Client: My target is the transcriptional repressor PagR from Peptoniphilus, and my binder is an antibody Fv.

Target sequence: MKKKIDKLENTAELLKVMAHPIRLRIVKNLIDNGPANVGSMQAKFHIPQPTVSSHLGKLRRAGILIANRNGTEIYYKVENEFILRLAKTLFKN

Starting Fv: VH: QVQLVQSGAEVKKPGASVKVSCKGSGYTFTRSSIHWVRQAPGQRLEWIGEIIPGYGWIKYNQKFKGRVTLTVDISASTAYMELSSLRSEDTAVYYCARIGVWGIDKDKTEIWGQGTLVTVSS VL: DVVMTQSPLSLPVTPGEPASISCRSSQSLYNRYNYANLNWYLQKPGQSPQLLIYGVDLRYSGVPDRFSGSGSGTDFTLKISRVEAEDVGVYYCMQSTQDPRTFGQGTKVEIK

The two are predicted to dock like this:
Amino acid sequence: MKKKIDKLENTAELLKVMAHPIRLRIVKNLIDNGPANVGSMQAKFHIPQPTVSSHLGKLRRAGILIANRNGTEIYYKVENEFILRLAKTLFKN
Amino acid sequence: QVQLVQSGAEVKKPGASVKVSCKGSGYTFTRSSIHWVRQAPGQRLEWIGEIIPGYGWIKYNQKFKGRVTLTVDISASTAYMELSSLRSEDTAVYYCARIGVWGIDKDKTEIWGQGTLVTVSS
Amino acid sequence: DVVMTQSPLSLPVTPGEPASISCRSSQSLYNRYNYANLNWYLQKPGQSPQLLIYGVDLRYSGVPDRFSGSGSGTDFTLKISRVEAEDVGVYYCMQSTQDPRTFGQGTKVEIK
Repeated sequence: MKKKIDKLENTAELLKVMAHPIRLRIVKNLIDNGPANVGSMQAKFHIPQPTVSSHLGKLRRAGILIANRNGTEIYYKVENEFILRLAKTLFKN
Repeated sequence: QVQLVQSGAEVKKPGASVKVSCKGSGYTFTRSSIHWVRQAPGQRLEWIGEIIPGYGWIKYNQKFKGRVTLTVDISASTAYMELSSLRSEDTAVYYCARIGVWGIDKDKTEIWGQGTLVTVSS
Repeated sequence: DVVMTQSPLSLPVTPGEPASISCRSSQSLYNRYNYANLNWYLQKPGQSPQLLIYGVDLRYSGVPDRFSGSGSGTDFTLKISRVEAEDVGVYYCMQSTQDPRTFGQGTKVEIK
């Protein structure tokens, strides 16, 4: 009864989540500069905190990045190997 | 040359603690994760946790949470794993491994330390 | 925890012959974007583990091309096209798709 999720459908959903300038900047920053919290990305991108948090939520729910709480801060990073490979192509110098 | 050099073997009694050091060289210490993995005699490798130097990223395997503490000394380029309330089943070789490189060193270079034997016996 | 099961656990080989090691996970290693974080390691006698294959099928830098990885879902394979004497040791698969990272039991490869 239940069908296996189509690889192309999953890839399309991934591309949709990536297809936003702010989300691309977030992913690029995490890959290039390592883990970051909301405050550091807000400051770096000059974007309001609620906007950064909303985009981080979309990326995290899609499995593009993972979050970990340490104290009062939540840090995000990209660990997914497929995303890392994709980023090499997308963010070439 | 990227290297991780660990502290020497330790013999401990049950109930004691051990602190294993892992000194990194040849790379920017704050640009990768340090993972800790152990291997008891004749057993599979077992992941303990990870820490990213200079960041607030520390993650533990739930099996060890409450007994393990991961720390770093950035000025010494050294990571530490402390395991408390030792039991005989904690007898193992403990490894550190460098994983996850970003920035100017984008290569996925993965390096393991030489291992530290911790023996827990009464 | 995701349980990783390797077979065989012992693999005596003749130099020059192919070898194949199986790794099965207790649940699919694909996330909803249909890819897996599955690695293969070799631990030579008296040494620490060294990475051979990452991301199912990508050879790590400096690893000879006689090593190849494949698989999907829950079934993964490491192949050595022509075993050499230096390939002896214990081979482990490891998944990092889900926390905690988990390893297989190991496959001891030795010259017969």

Consultant: The site spans helices, strands and connecting loops, mixing charged and hydrophobic residues. All structures and outcomes here are computed, not measured. Numbering is sequential along each chain.

Client: Is heavy-chain S33E+V101Y+K106S tolerated without loss of affinity?

Consultant: Yes, and predicted affinity even improves, making this the running best. Heavy-chain Ser33 only grazes target Lys77, whereas glutamate forms a salt bridge. The new serine's backbone hydrogen-bonds to target Lys88, and the tyrosine makes no steady contact. Charge pairing plausibly helps, though no substitution is isolated.

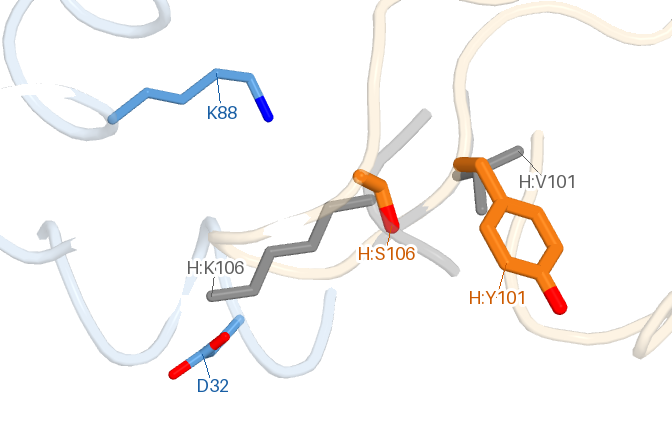
Heavy-chain K106S+V101Y near target Asp32 and Lys88, with old side chains gray, new ones orange and target residues blue. The close-ups each come from a single predicted structure, whose polar contacts are dashed; only those that persist from model to model count as bonds in the text.

Client: How does heavy-chain E33P fare against the running best?

Consultant: It fares worse in the prediction. Proline gives up the salt bridge to target Lys77, suggesting that the negative charge matters here.

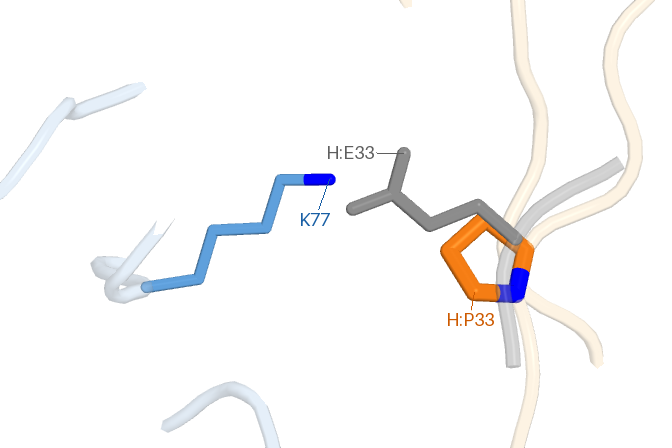
Heavy-chain E33P beside target Lys77.

Client: Should I prioritize heavy-chain D105N + light-chain Y35P?

Consultant: Yes, predicted binding rises, and both carry forward. Proline loses the tyrosine's contact with target Lys7, but keeps target Phe82 and adds a backbone hydrogen bond to target Asn80. The asparagine only brushes target Lys92, where aspartate packed. Their contributions cannot be separated.

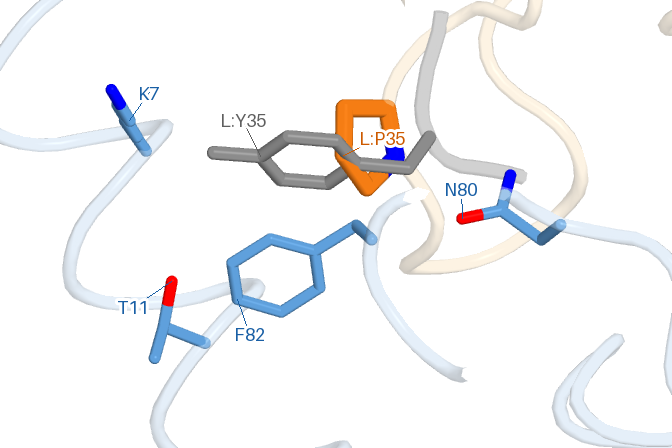
Light-chain Y35P with target Lys7, Asn80 and Phe82.

Client: Would light-chain Y33M make a stronger or weaker binder?

Consultant: Weaker, by prediction. Tyrosine lies against target Asn10, Glu13, Leu14 and Ala62, while methionine keeps only Glu13. The broad ring probably covers this helical surface better than a flexible chain.

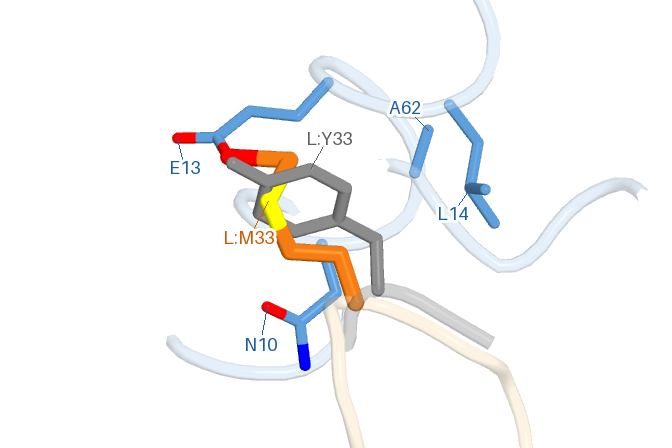
Light-chain Y33M with target Asn10, Glu13, Leu14 and Ala62.

Client: Does the Fv bind better with heavy-chain I52Y+G103K + light-chain N34Y?

Consultant: No, modelled binding is worse. Heavy-chain position 52 loses target Lys77, and position 103 loses its backbone hydrogen bonds to target Ile31 and Lys88. The light-chain tyrosine reaches target Phe82 but sacrifices hydrogen bonds to the target's Ala62 and Gly63 backbone. Any of these larger residues may fit poorly.

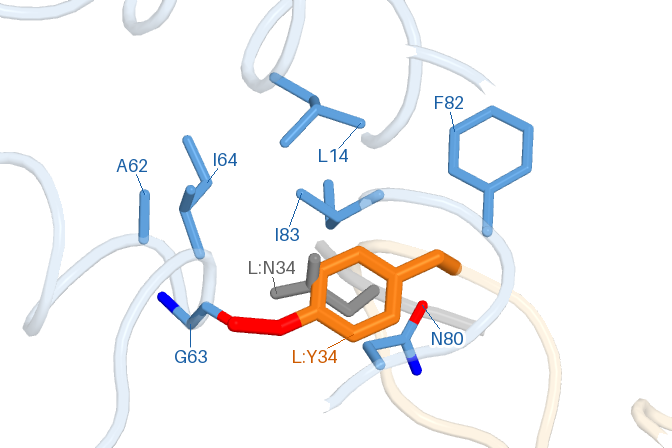
Light-chain N34Y with target Ala62, Gly63, Asn80 and Phe82.

Client: Is heavy-chain I58V tolerated?

Consultant: Yes, with predicted affinity about unchanged. The hydrogen bond to target Asn68 comes from the binder's backbone, which probably explains why a shorter side chain suffices. The running best keeps isoleucine.

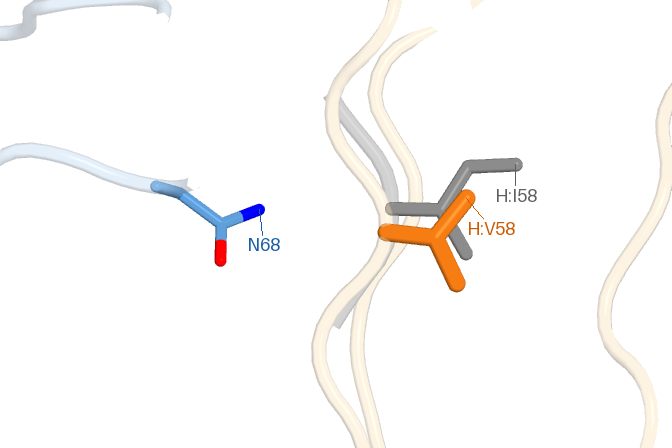
Heavy-chain I58V beside target Asn68.

Client: Briefly, how does the heavy-chain Y55K+W57T design fare?

Consultant: It is predicted to fare worse. Lysine retains the tyrosine's contacts. Tryptophan, however, spans target Pro35, Ile66, Asn68, Tyr75, Tyr76 and Lys77, and threonine keeps only Tyr75. Losing that aromatic surface is the likelier cause, though the substitutions come together.

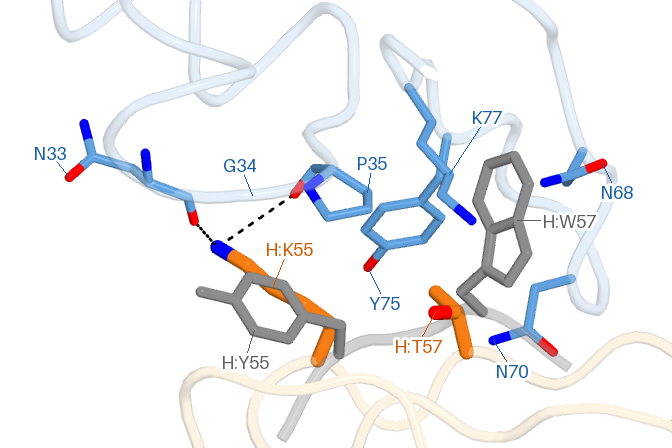
Heavy-chain Y55K+W57T with target Pro35, Asn68, Tyr75 and Lys77.

Client: Should heavy-chain I52E+N105D be a priority?

Consultant: No, predicted binding falls sharply. Glutamate keeps the isoleucine's contact with target Pro35 but not Lys77, and the aspartate has no steady partner. Placing a charge against a nonpolar ring may be costly, but the contacts do not fully explain so large a drop.

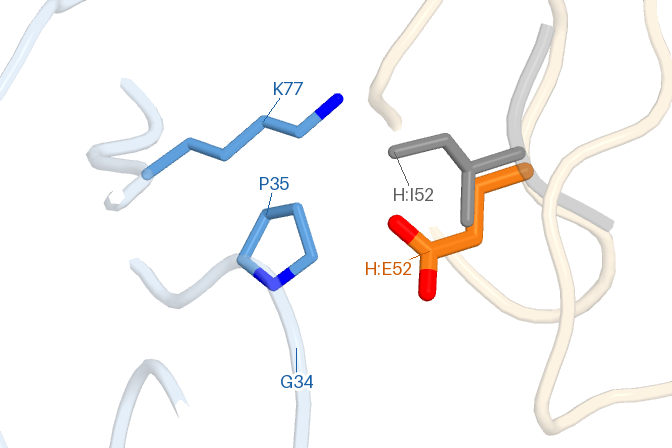
Heavy-chain I52E with target Gly34, Pro35 and Lys77.

Client: Would you call heavy-chain W102L+N105Y + light-chain Y30T stronger or weaker?

Consultant: Weaker, as modelled. Leucine gives up the tryptophan's contacts with target Gly34 and Pro35, and threonine loses target Asn10. The new tyrosine hydrogen-bonds to target Asp32 and rests against target Lys88, Phe91 and Lys92, apparently without compensating.

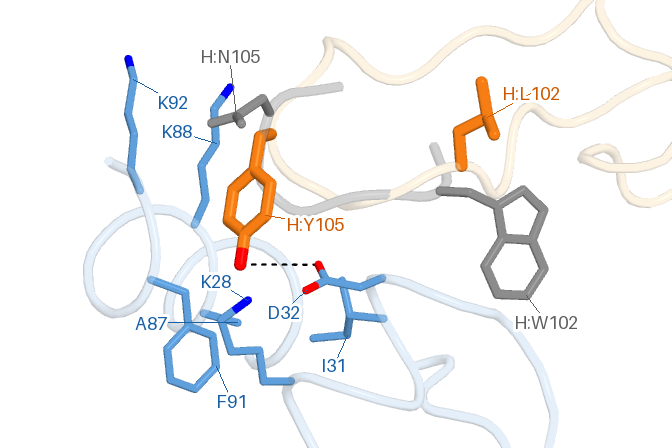
Heavy-chain W102L+N105Y with target Ile31, Asp32, Lys88, Phe91 and Lys92.

Client: Is binding better with heavy-chain R31I+E50Q+S106E?

Consultant: No, it is predicted to be far worse. Isoleucine loses the arginine's hydrogen bond to the target's Asp32 backbone, and light-chain Asn34 loses its bonds to target Ala62 and Gly63. Glutamine removes a like charge near target Glu79, without rescuing the design. Heavy-chain position 106 keeps its backbone bond to target Lys88.

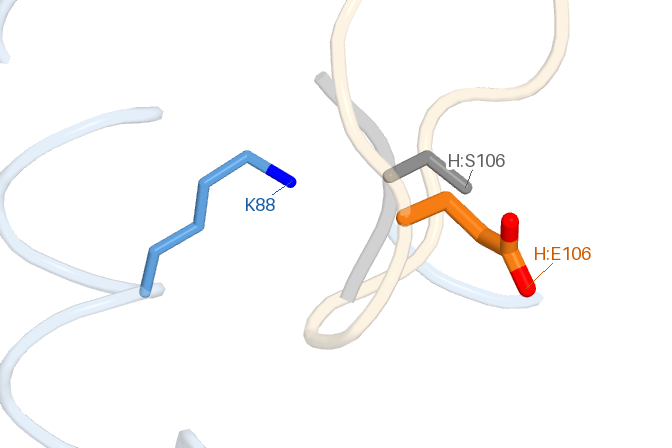
Heavy-chain S106E beside target Lys88.

Client: Can the Fv take heavy-chain I104Y + light-chain N37K without losing affinity?

Consultant: No, computed affinity drops. Tyrosine keeps the isoleucine's contacts with target Ile31 and Phe91 but loses Lys92. Lysine gains a salt bridge to target Glu79, while giving up the asparagine's contact with target Asn80 and hydrogen bond to the target's Glu81 backbone. A new charge pair does not guarantee a gain.

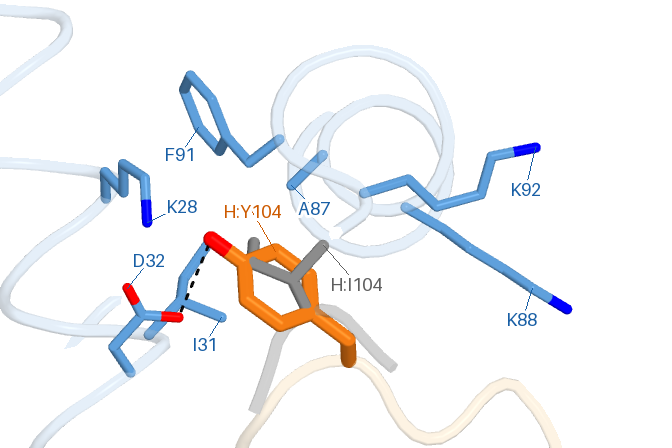
Heavy-chain I104Y with target Ile31, Asp32, Phe91 and Lys92.

Client: How does heavy-chain S106E fare alone?

Consultant: About equally in the prediction, so serine stays. Either residue hydrogen-bonds to target Lys88 through its backbone. The earlier large loss therefore probably involves heavy-chain R31I, E50Q or both.

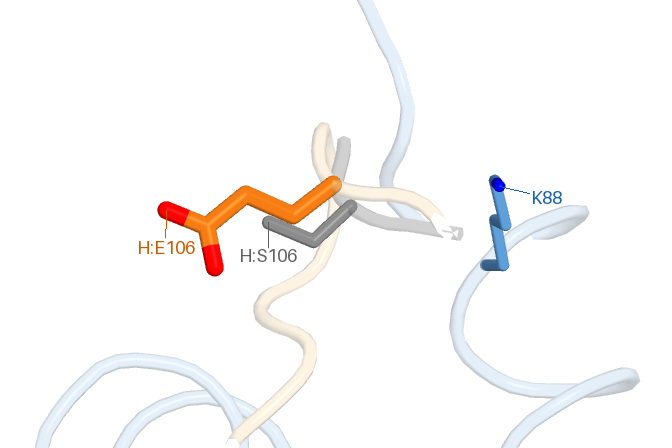
Heavy-chain S106E with target Lys88.

Client: Should I prioritize heavy-chain I52L+Y55L + light-chain P35I?

Consultant: No, expected binding falls. Both leucines touch target Pro35, but the first loses target Lys77 and the second loses target Gly34 and a hydrogen bond to the target's Asn33 backbone. Isoleucine reaches target Leu14 and Ile83, yet lacks the proline's backbone bond to target Asn80. The added hydrophobic contacts seem insufficient.

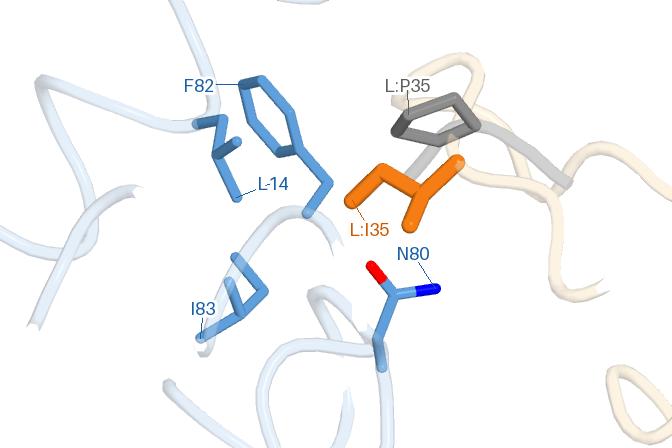
Light-chain P35I with target Leu14, Asn80, Phe82 and Ile83.

Client: Would heavy-chain E50D+I104Q + light-chain L58V be stronger or weaker?

Consultant: Weaker, by computation. Heavy-chain Ile104 nestles against target Ile31, Phe91 and Lys92, whereas glutamine only skims that area. The aspartate grazes target Lys77, and valine still meets target Arg85. Lost hydrophobic packing is a plausible cause, though not an isolated one.

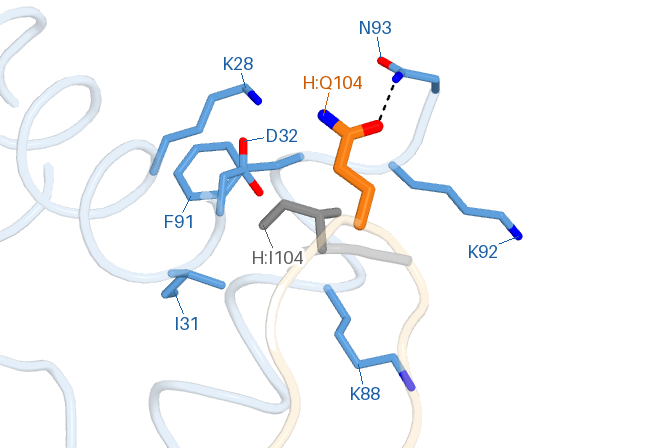
Heavy-chain I104Q with target Ile31, Asp32, Phe91 and Lys92.

Client: Does the Fv bind better with heavy-chain G56N?

Consultant: Yes, predicted binding is better, and this becomes the running best. Glycine offers only a backbone hydrogen bond to target Asn70. Asparagine keeps it, lies against target Asn70 and Tyr75, and hydrogen-bonds to that tyrosine, apparently filling unused space with a suitable polar group.

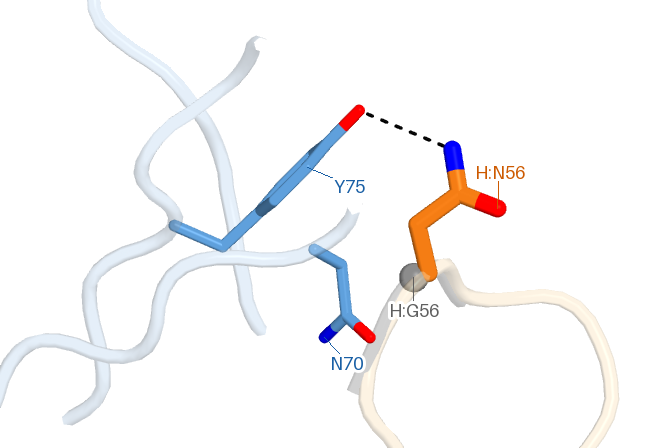
Heavy-chain G56N with target Asn70 and Tyr75.

Client: Is heavy-chain N56H tolerated without loss of affinity?

Consultant: Yes, predicted affinity is about unchanged, and asparagine stays. Histidine keeps the backbone bond to target Asn70 and touches target Tyr75 without hydrogen-bonding to it. Packing against that ring may thus matter more than the extra bond.

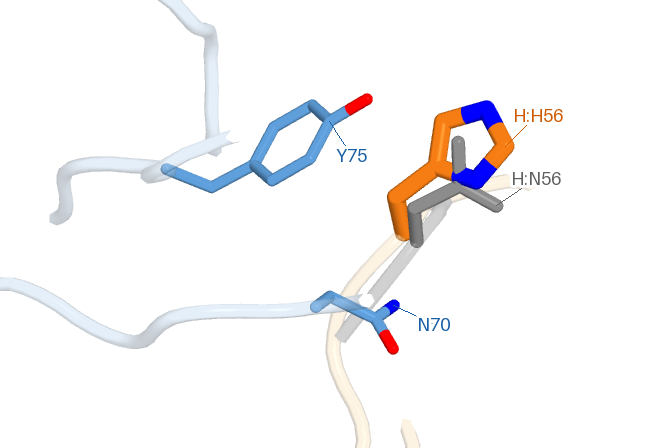
Heavy-chain N56H with target Asn70 and Tyr75.

Client: Which design is best overall?

Consultant: The one carrying heavy-chain S33E+G56N+V101Y+D105N+K106S + light-chain Y35P. It is predicted to bind far better than the start, with a confidently modelled interface.

Its sequence: VH: QVQLVQSGAEVKKPGASVKVSCKGSGYTFTRSEIHWVRQAPGQRLEWIGEIIPGYNWIKYNQKFKGRVTLTVDISASTAYMELSSLRSEDTAVYYCARIGYWGINSDKTEIWGQGTLVTVSS VL: DVVMTQSPLSLPVTPGEPASISCRSSQSLYNRYNPANLNWYLQKPGQSPQLLIYGVDLRYSGVPDRFSGSGSGTDFTLKISRVEAEDVGVYYCMQSTQDPRTFGQGTKVEIK

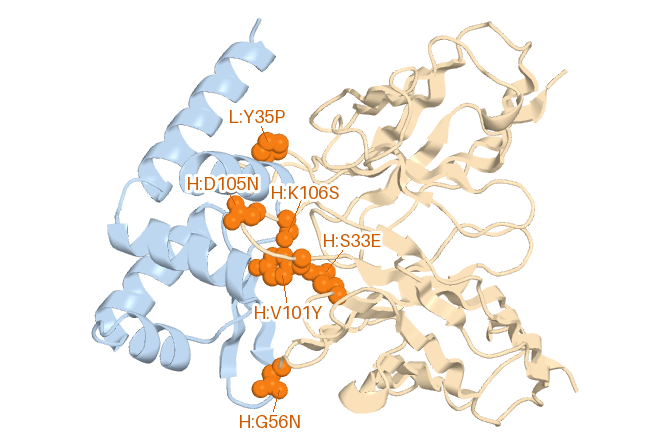
The final complex, with the target pale blue, the binder pale orange and side chains differing from the start as orange spheres.

Client: What does this target want from a binder?

Consultant: On the heavy chain, the predictions favor an acid at 33 facing target Lys77, and asparagine or histidine at 56 against target Tyr75. On the light chain, they favor tyrosine at 33 across the target's helices.

Combined substitutions suggest, less certainly, keeping heavy-chain Ile52 and Trp57 against target Pro35 and Lys77, and heavy-chain Ile104 against target Ile31 and Phe91. They also favor the hydrogen bonds made by heavy-chain Arg31 and Gly103 and light-chain Asn34, Pro35 and Asn37. Heavy-chain positions 58 and 106, which bond through their backbones, allow some variation.

The predictions discourage shrinking well-packed aromatics, making hydrophobic anchors polar, and trading backbone hydrogen bonds for bulk.